# Mutating a Minibinder Against a Translation Initiation Inhibitor

The target is a translation initiation inhibitor from Pseudomonadota.

Target sequence: MMNNQAIFPADRHALYEQHGYSAAIRSGDLLFVSGQVGSRADGSAEPDFTAQVRLAFDNLKATLSAAGCGLEDLVDVTTFHTDPEKQFASVMEVKSEVFPSAPYPNWTAVGVNWLAGFDFEIKVIARVPSKVQ

Starting binder sequence: DRRAEELSARARNFAADIARALGFAEAEDMRLRVFREDDIVTVVLSYRVGDESFVLTIDERGGFTLHIN

The predicted pose of the binder on its target:
Amino acid sequence: MMNNQAIFPADRHALYEQHGYSAAIRSGDLLFVSGQVGSRADGSAEPDFTAQVRLAFDNLKATLSAAGCGLEDLVDVTTFHTDPEKQFASVMEVKSEVFPSAPYPNWTAVGVNWLAGFDFEIKVIARVPSKVQ
Amino acid sequence: DRRAEELSARARNFAADIARALGFAEAEDMRLRVFREDDIVTVVLSYRVGDESFVLTIDERGGFTLHIN
Repeated sequence: MMNNQAIFPADRHALYEQHGYSAAIRSGDLLFVSGQVGSRADGSAEPDFTAQVRLAFDNLKATLSAAGCGLEDLVDVTTFHTDPEKQFASVMEVKSEVFPSAPYPNWTAVGVNWLAGFDFEIKVIARVPSKVQ
Repeated sequence: DRRAEELSARARNFAADIARALGFAEAEDMRLRVFREDDIVTVVLSYRVGDESFVLTIDERGGFTLHIN
């Protein structure tokens, strides 16, 4: 069995090494992506909630791109929310922009007590296109 | 039952908020179920908005899970 392939976005490789984990792991035709948050390049949280959600998707896209994937390759999405009852309408607006038409990925949203200073986190599984080695 | 009624109203209000965020007047095909375990009330609300199906689970202790398909 071949070893799993670690994936790092081009601009944040050192940050992931500093914290001892991979941005994503490819195993066969599946890509398992670590949870992405709306962090700026210096690691600080984007303070506007809707902008934080958009930035989390931007950071996700960067990691997907490093593996030869795009948002169209997502099959399963899990999101974490510090205050979902108040926040989720804004999340749905961003979701509808990112996934404007069927088929949609499976999606589970979970309320949590704390996300280390962030209010939104997205963790995904993607199917790697067959033409990516 | 009052606790169940209050939690049920929160679930329905959430579904209405989601429908409006997606540009719809209302959520459709609502089915609500109430569960009790260890004296904690849980509400499960399934509904549809456009082409998407939702299952919300909330409880009295702040538990929140939403499935979208």

Every structure and binding outcome here comes from prediction, and none from measurement.

## Mutant 1

Three binder residues change: alanine 21 to serine, phenylalanine 64 to aspartate and histidine 67 to lysine. Ala21, in the first helix, rests against target Ala89. In the fourth strand, Phe64 contacts target Pro84, Glu85 and Gly111, with a backbone hydrogen bond to the last, while His67 hydrogen-bonds to target Thr108.

Predicted binding is greatly reduced, and no reliable complex emerges. A carboxylate replacing a ring beside target Glu85 could be repelled, although any of the mutations may contribute.

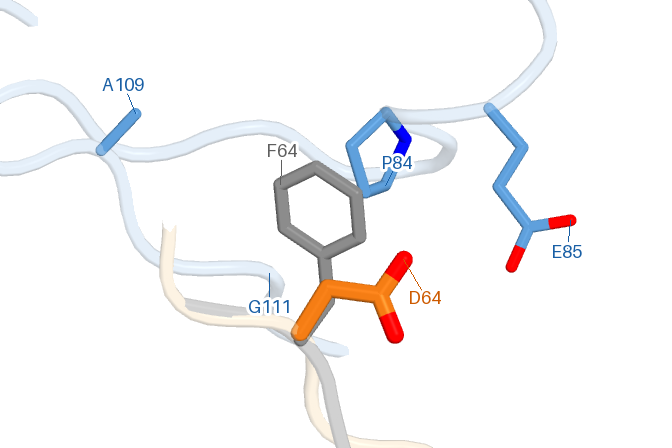
Phenylalanine 64 to aspartate, with the old side chain in gray, the new one in orange, and target Pro84, Glu85, Ala109 and Gly111 in blue. In every panel, a dashed line is a polar contact in that particular model; the text follows the consensus of the predictions, so the two can differ.

## Mutant 2

The mutation is arginine 10 to histidine. From the first helix, Arg10 forms a salt bridge with target Glu85.

Computed binding goes down. His10 only grazes the glutamate, binder Phe64 loses contact with it, and binder Phe54 parts from target Met92. Histidine, shorter and mostly neutral, probably cannot replace arginine's reach and charge.

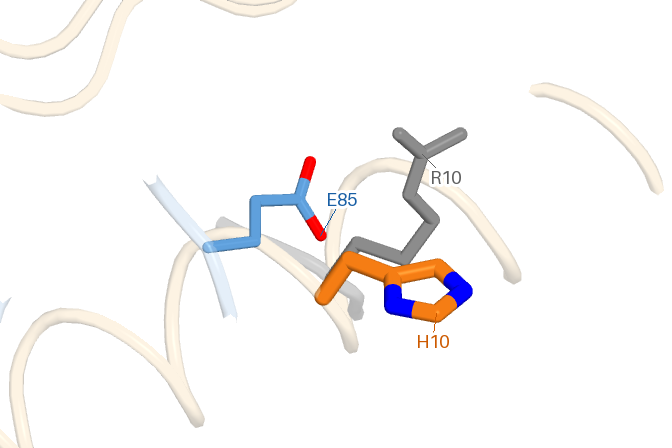
Arginine 10 to histidine, beside target Glu85.

## Mutant 3

Phenylalanine 64 to tyrosine is combined with isoleucine 68 to lysine. Phe64 covers target Pro84, Glu85 and Gly111. Along the same strand, Ile68 contacts target Phe88, Lys95 and Trp107, pairing its backbone with the tryptophan's.

This mutant is expected to be a much weaker binder, and cannot be placed with confidence. Lysine brings charge into a largely hydrophobic site near target Lys95, and tyrosine's hydroxyl may not fit. Either could be responsible.

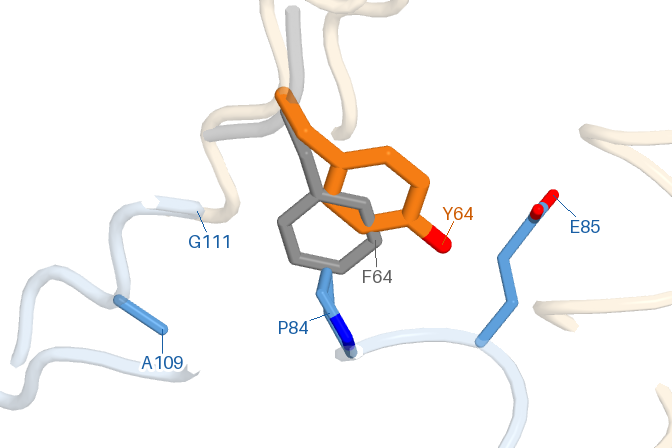
Phenylalanine 64 to tyrosine, with target Pro84, Glu85, Ala109 and Gly111.

## Mutant 4

Next is leucine 22 to tyrosine, in the first helix, where the leucine leans on target Met92.

Predicted binding is essentially unchanged, so the parent sequence stays. Tyr22 keeps Met92, reaches target Ser96 and hydrogen-bonds to target Lys95. The site evidently has room for a ring, but added contacts need not bring a gain.

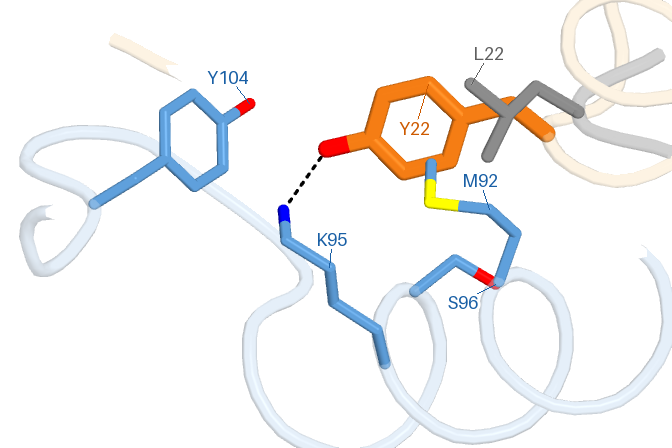
Leucine 22 to tyrosine, among target Met92, Lys95, Ser96 and Tyr104.

## Mutant 5

This mutant changes phenylalanine 14 to threonine. The helical Phe14 lies against target Glu85 and Phe88.

The mutation is predicted to be harmless but no advance, and is not kept. Thr14 just brushes Glu85. Binder Ile68 trades target Phe88 for Met92, which binder Phe54 releases. Despite its contacts, the ring at position 14 appears dispensable.

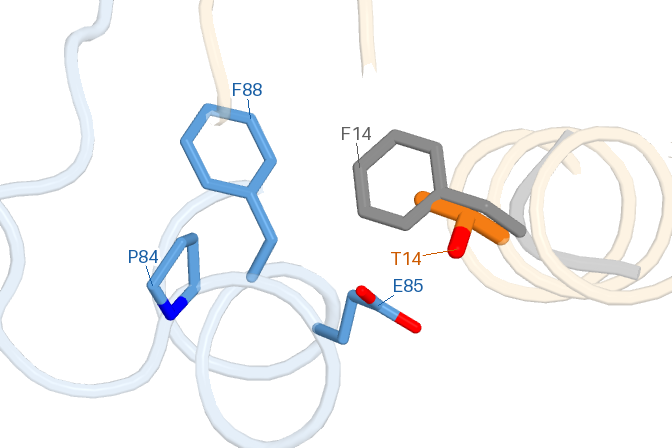
Phenylalanine 14 to threonine, near target Pro84, Glu85 and Phe88.

## Mutant 6

The mutations are isoleucine 18 to valine and glutamate 52 to glutamine. Ile18, in the first helix, meets target Phe88 and Met92. Glu52, in the third strand, forms a salt bridge with target Lys95 and touches target Tyr104.

Predicted binding is improved, and this becomes the parent sequence. Val18 retains only Met92, while Gln52 keeps Tyr104 and hydrogen-bonds to Lys95. A neutral amide may cost less to remove from water than a carboxylate, or the smaller valine may fit better; the pairing leaves this open.

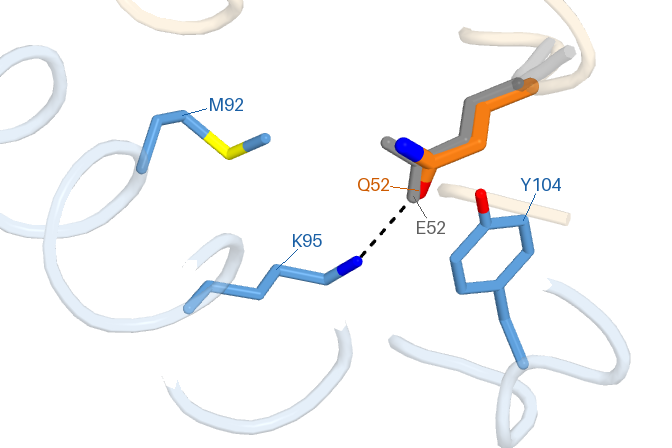
Glutamate 52 to glutamine, with target Met92, Lys95 and Tyr104.

## Mutant 7

Arginine 10 to leucine accompanies phenylalanine 64 to leucine. Both original residues engage target Glu85, the arginine through its salt bridge and the phenylalanine while also covering target Pro84 and Gly111.

Computed binding goes down sharply. Leu10 touches Glu85 but cannot pair with its charge. Leu64 keeps Pro84 and the backbone bond to Gly111 but loses the other packing. Although binder Ile68 gains target Met92, losing both the charge and the broad ring probably loosens this end of the interface.

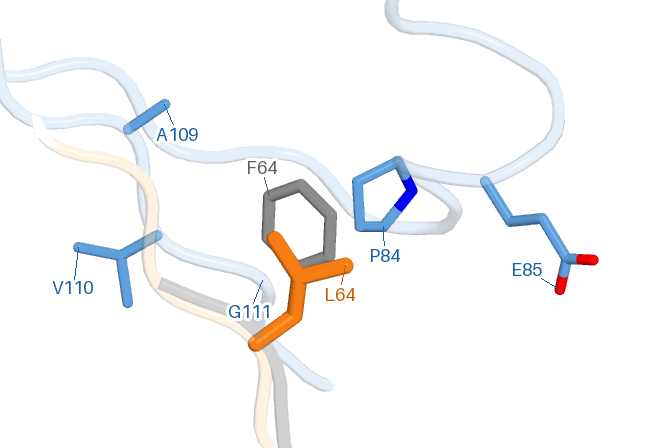
Phenylalanine 64 to leucine, with target Pro84, Glu85, Ala109, Val110 and Gly111.

## Mutant 8

Here the mutation is leucine 22 to isoleucine, at the helical position touching target Met92.

In the prediction, the mutant scores above the parent sequence and replaces it. Ile22 contacts both Met92 and target Ser96. Tyrosine also reached Ser96 without benefit, so the advantage may lie in how the compact, branched side chain fits.

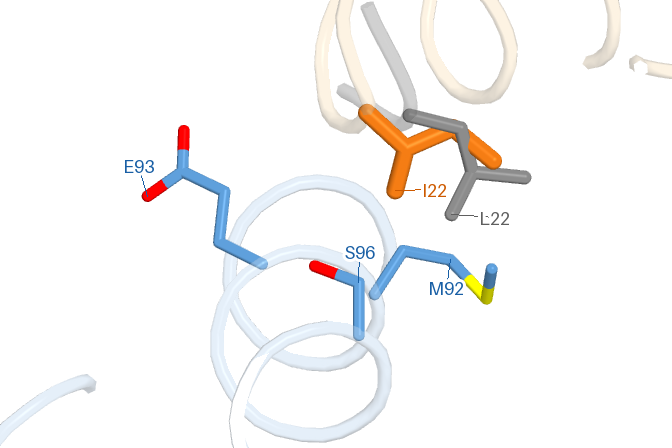
Leucine 22 to isoleucine, beside target Met92, Glu93 and Ser96.

## Mutant 9

This mutant combines phenylalanine 14 to valine, aspartate 17 to alanine and leucine 66 to alanine. In the helix, Phe14 contacts target Glu85 and Phe88, and Asp17 skims target Ala89. In the fourth strand, Leu66 touches Phe88 and forms a backbone hydrogen bond with target Ala109.

The combination is predicted to be helpful, and all three mutations enter the parent sequence. Val14 and Ala17 touch the target only lightly, while Ala66 preserves leucine's interactions. Binder Val18 gains Phe88 and Ala89, and Arg10 now lies against Glu85, though Phe64 loses its packing with target Gly111 and Ile68 with target Lys95. Smaller side chains may let the helix settle closer, but no single mutation can be credited.

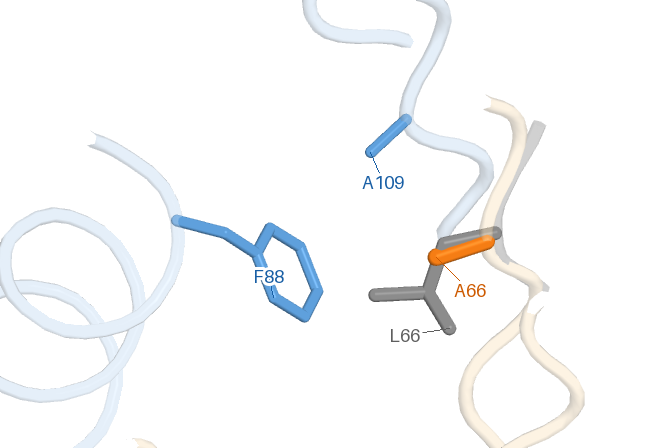
Leucine 66 to alanine, with target Phe88 and Ala109.

## Mutant 10

The mutation phenylalanine 35 to glutamate falls in the binder's first strand, at a position without lasting target contact.

Computed binding holds level, and the mutation is not adopted. Glu35 also stays clear of the target, which probably explains why so different a side chain is tolerated.

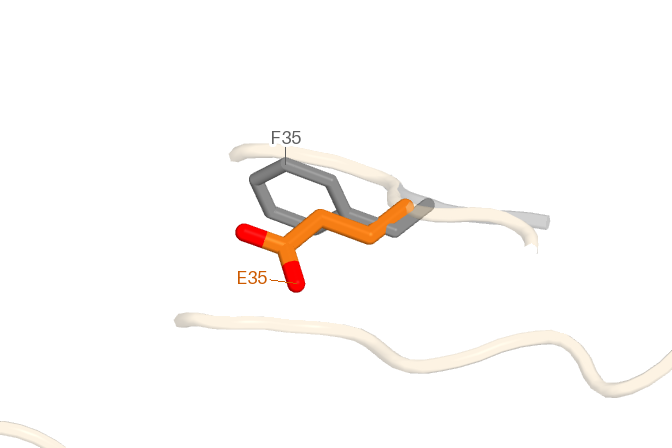
Phenylalanine 35 to glutamate, with no target residue close enough to draw.

## Mutant 11

Alanine 9 to arginine, in the first helix, is paired with glutamate 26 to arginine, in a loop. Neither original residue consistently touches the target.

The prediction puts this mutant about even with the parent sequence, which stands. Neither arginine finds a steady target partner, so the added positive charge seems to do little.

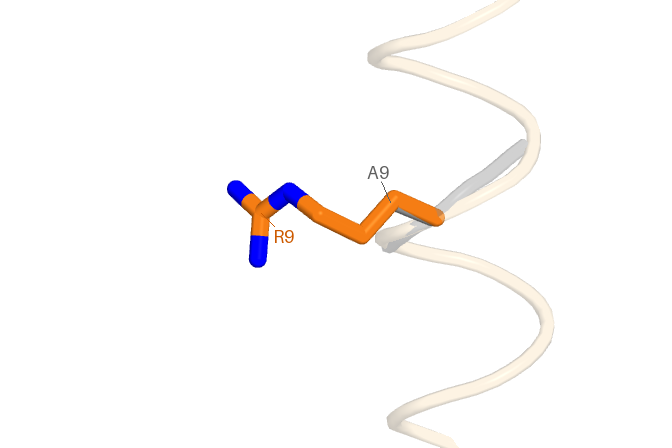
Alanine 9 to arginine, with no target residue near enough to show.

## Mutant 12

The fourth strand receives threonine 65 to valine. Thr65 has only glancing contact with target Thr108, Ala109 and Val110.

Predicted binding is about the same, and threonine is retained. Val65 brushes the same residues, and binder Val14 gains contact with target Glu85. The two side chains share a branched shape, and the hydroxyl apparently matters little.

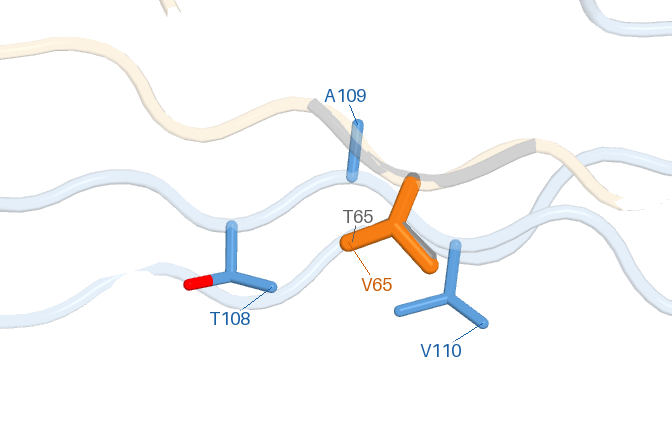
Threonine 65 to valine, alongside target Thr108, Ala109 and Val110.

## Mutant 13

This mutant changes phenylalanine 54 to glutamine. From the third strand, Phe54 now presses against both target Phe88 and Met92.

The mutation is predicted to be harmful. Gln54 hardly reaches either residue, and a new contact between binder Val14 and target Glu85 does not compensate. A polar amide is probably a poor substitute for a ring on this hydrophobic patch.

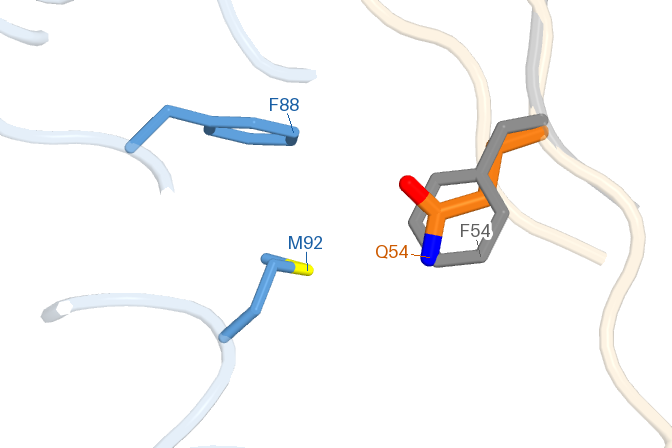
Phenylalanine 54 to glutamine, facing target Phe88 and Met92.

## Mutant 14

The mutations are arginine 10 to glycine, valine 14 to alanine and phenylalanine 64 to asparagine. Arg10 pairs with target Glu85, and Val14 grazes that residue and target Phe88. Phe64 now covers both, along with target Pro84.

This mutant scores far below the parent sequence in the prediction, which yields no dependable complex. Losing the salt bridge and the ring together is a likely cause, and glycine may also destabilize the helix.

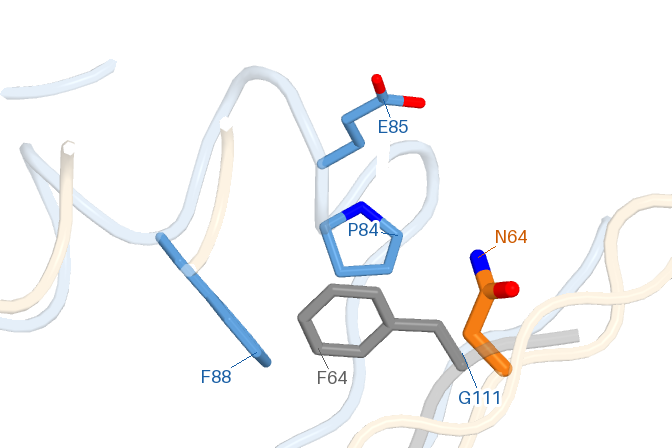
Phenylalanine 64 to asparagine, with target Pro84, Glu85, Phe88 and Gly111.

## Mutant 15

Arginine 10 to phenylalanine comes with phenylalanine 54 to leucine and phenylalanine 64 to valine. These positions supply the salt bridge to target Glu85 and the rings against target Pro84, Phe88 and Met92.

Predicted binding is severely reduced, and the binder's placement is uncertain. All the replacements are hydrophobic, which suggests that hydrophobicity cannot stand in for charge and shape, though their separate effects are unknown.

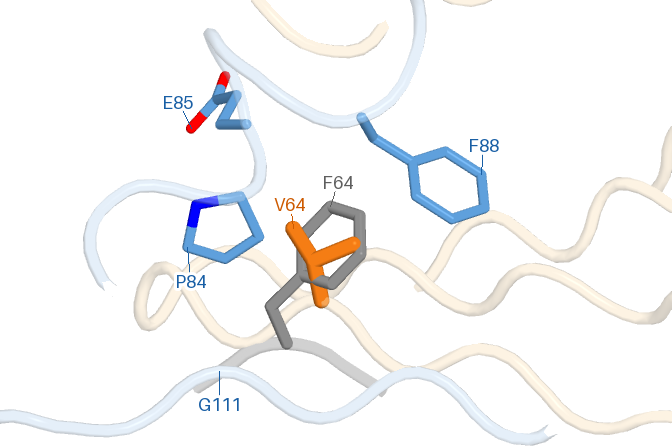
Phenylalanine 64 to valine, laid onto the earlier design's pose, with target Pro84, Glu85, Phe88 and Gly111.

## Mutant 16

This mutant carries valine 18 to alanine, aspartate 51 to proline and glutamine 52 to glutamate. Val18 contacts target Phe88, Ala89 and Met92. Asp51, in a loop, hydrogen-bonds to target Tyr104, and Gln52 to target Lys95.

Computed binding drops steeply. Ala18 loses Ala89, Pro51 touches Tyr104 without a hydrogen bond, and Glu52 restores the salt bridge to Lys95. Binder Val14 and Leu56 gain contact with Phe88, while Arg10 lies less closely against target Glu85. The lost hydrogen bond, a stiffened loop, thinner packing or the returning charge could each contribute.

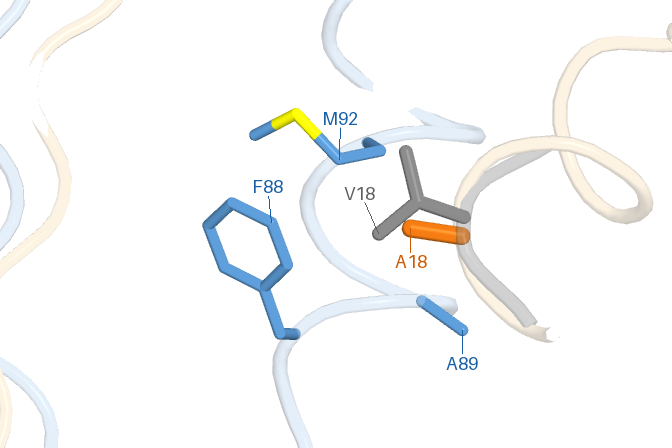
Valine 18 to alanine, with target Phe88, Ala89 and Met92.

## Mutant 17

The mutation is phenylalanine 54 to valine, replacing the ring that spans target Phe88 and Met92.

The result is expected to be a weaker binder. Val54 makes no lasting target contact, although binder Val14 picks up target Glu85. Since polar glutamine and nonpolar valine both fall short, this position probably needs the ring's size and reach.

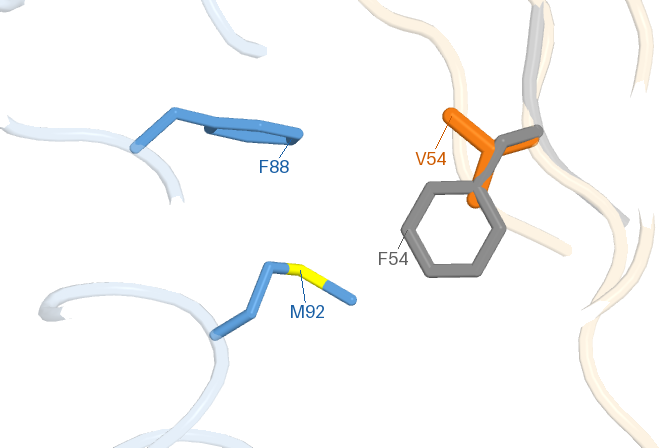
Phenylalanine 54 to valine, opposite target Phe88 and Met92.

## Mutant 18

Arginine 33 to glutamate reverses a charge in the first strand, where the arginine has no steady target partner.

Predicted binding is effectively unchanged, and the parent sequence remains. Glu33 likewise makes no lasting contact, so its charge probably lies too far away to matter.

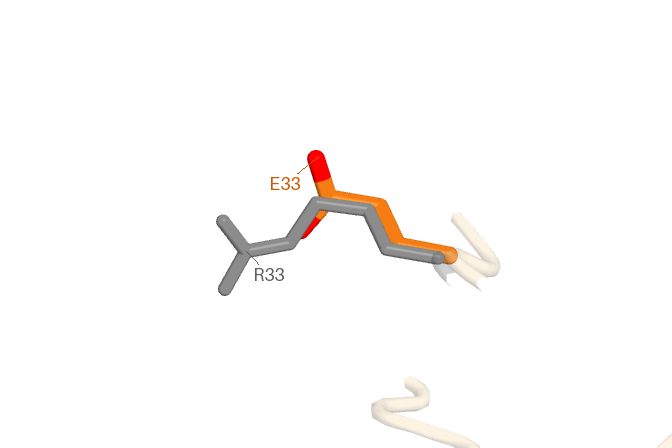
Arginine 33 to glutamate, with no target residue close enough to appear.

## Mutant 19

This mutant changes alanine 25 to aspartate, at a loop position that does not consistently meet the target.

The mutation is predicted to be neutral and is not kept. Asp25 stays off the interface, and binder Val14 gains target Glu85, a contact that has accompanied both level and poorer outcomes.

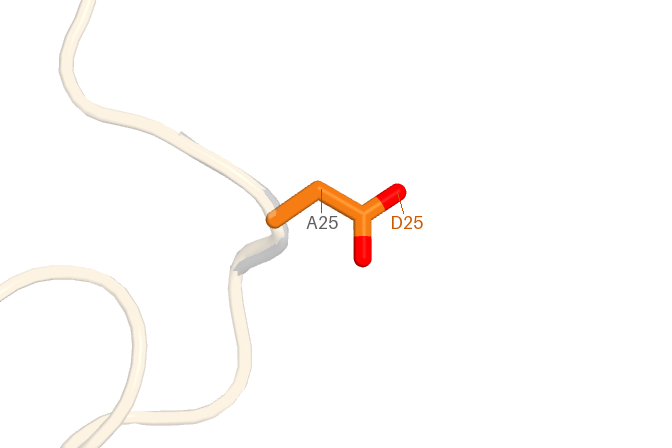
Alanine 25 to aspartate, with no target residue near enough to draw.

## The Final Design and What the Target Favors

The best design is mutant 9, carrying Val14, Ala17, Val18, Ile22, Gln52 and Ala66. Its predicted binding is greatly improved over the start, and its interface is modelled with confidence.

Final binder sequence: DRRAEELSARARNVAAAVARAIGFAEAEDMRLRVFREDDIVTVVLSYRVGDQSFVLTIDERGGFTAHIN

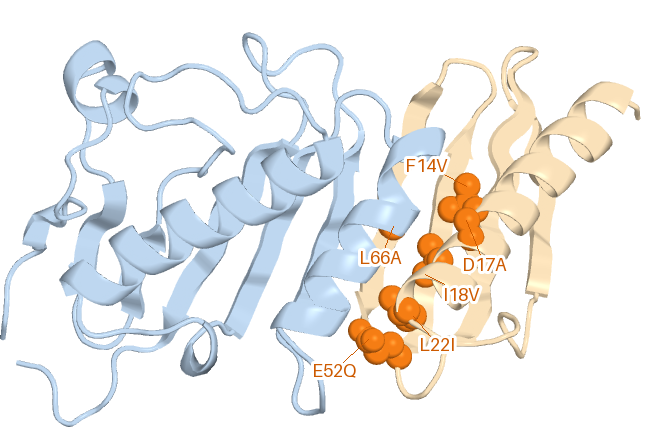
The final complex, with the target in pale blue, the binder in pale orange and side chains that differ from the start as orange spheres.

The predictions favor a binder strand whose backbone, at positions 64, 66 and 68, pairs with target Gly111, Ala109 and Trp107, alongside hydrophobic cover for target Phe88 and Met92. Single mutations support phenylalanine at binder position 54 and isoleucine at 22. Phe64 and Ile68 also appear worth keeping: every mutant replacing either fares far worse, though always with other mutations present. Compact nonpolar residues at 14, 18 and 66 are favored in combination, with valine at 18 and alanine at 21 meeting target Ala89.

Around this core, the predictions favor binder Arg10 opposite target Glu85. The best design also has hydrogen bonds from binder Asp51, Gln52 and His67 to target Tyr104, Lys95 and Thr108, respectively, although none is tested alone. The models argue against removing the charge at 10, shrinking the rings at 54 and 64, or putting charge at 64 or 68, and they show no gain from changing charges away from the interface.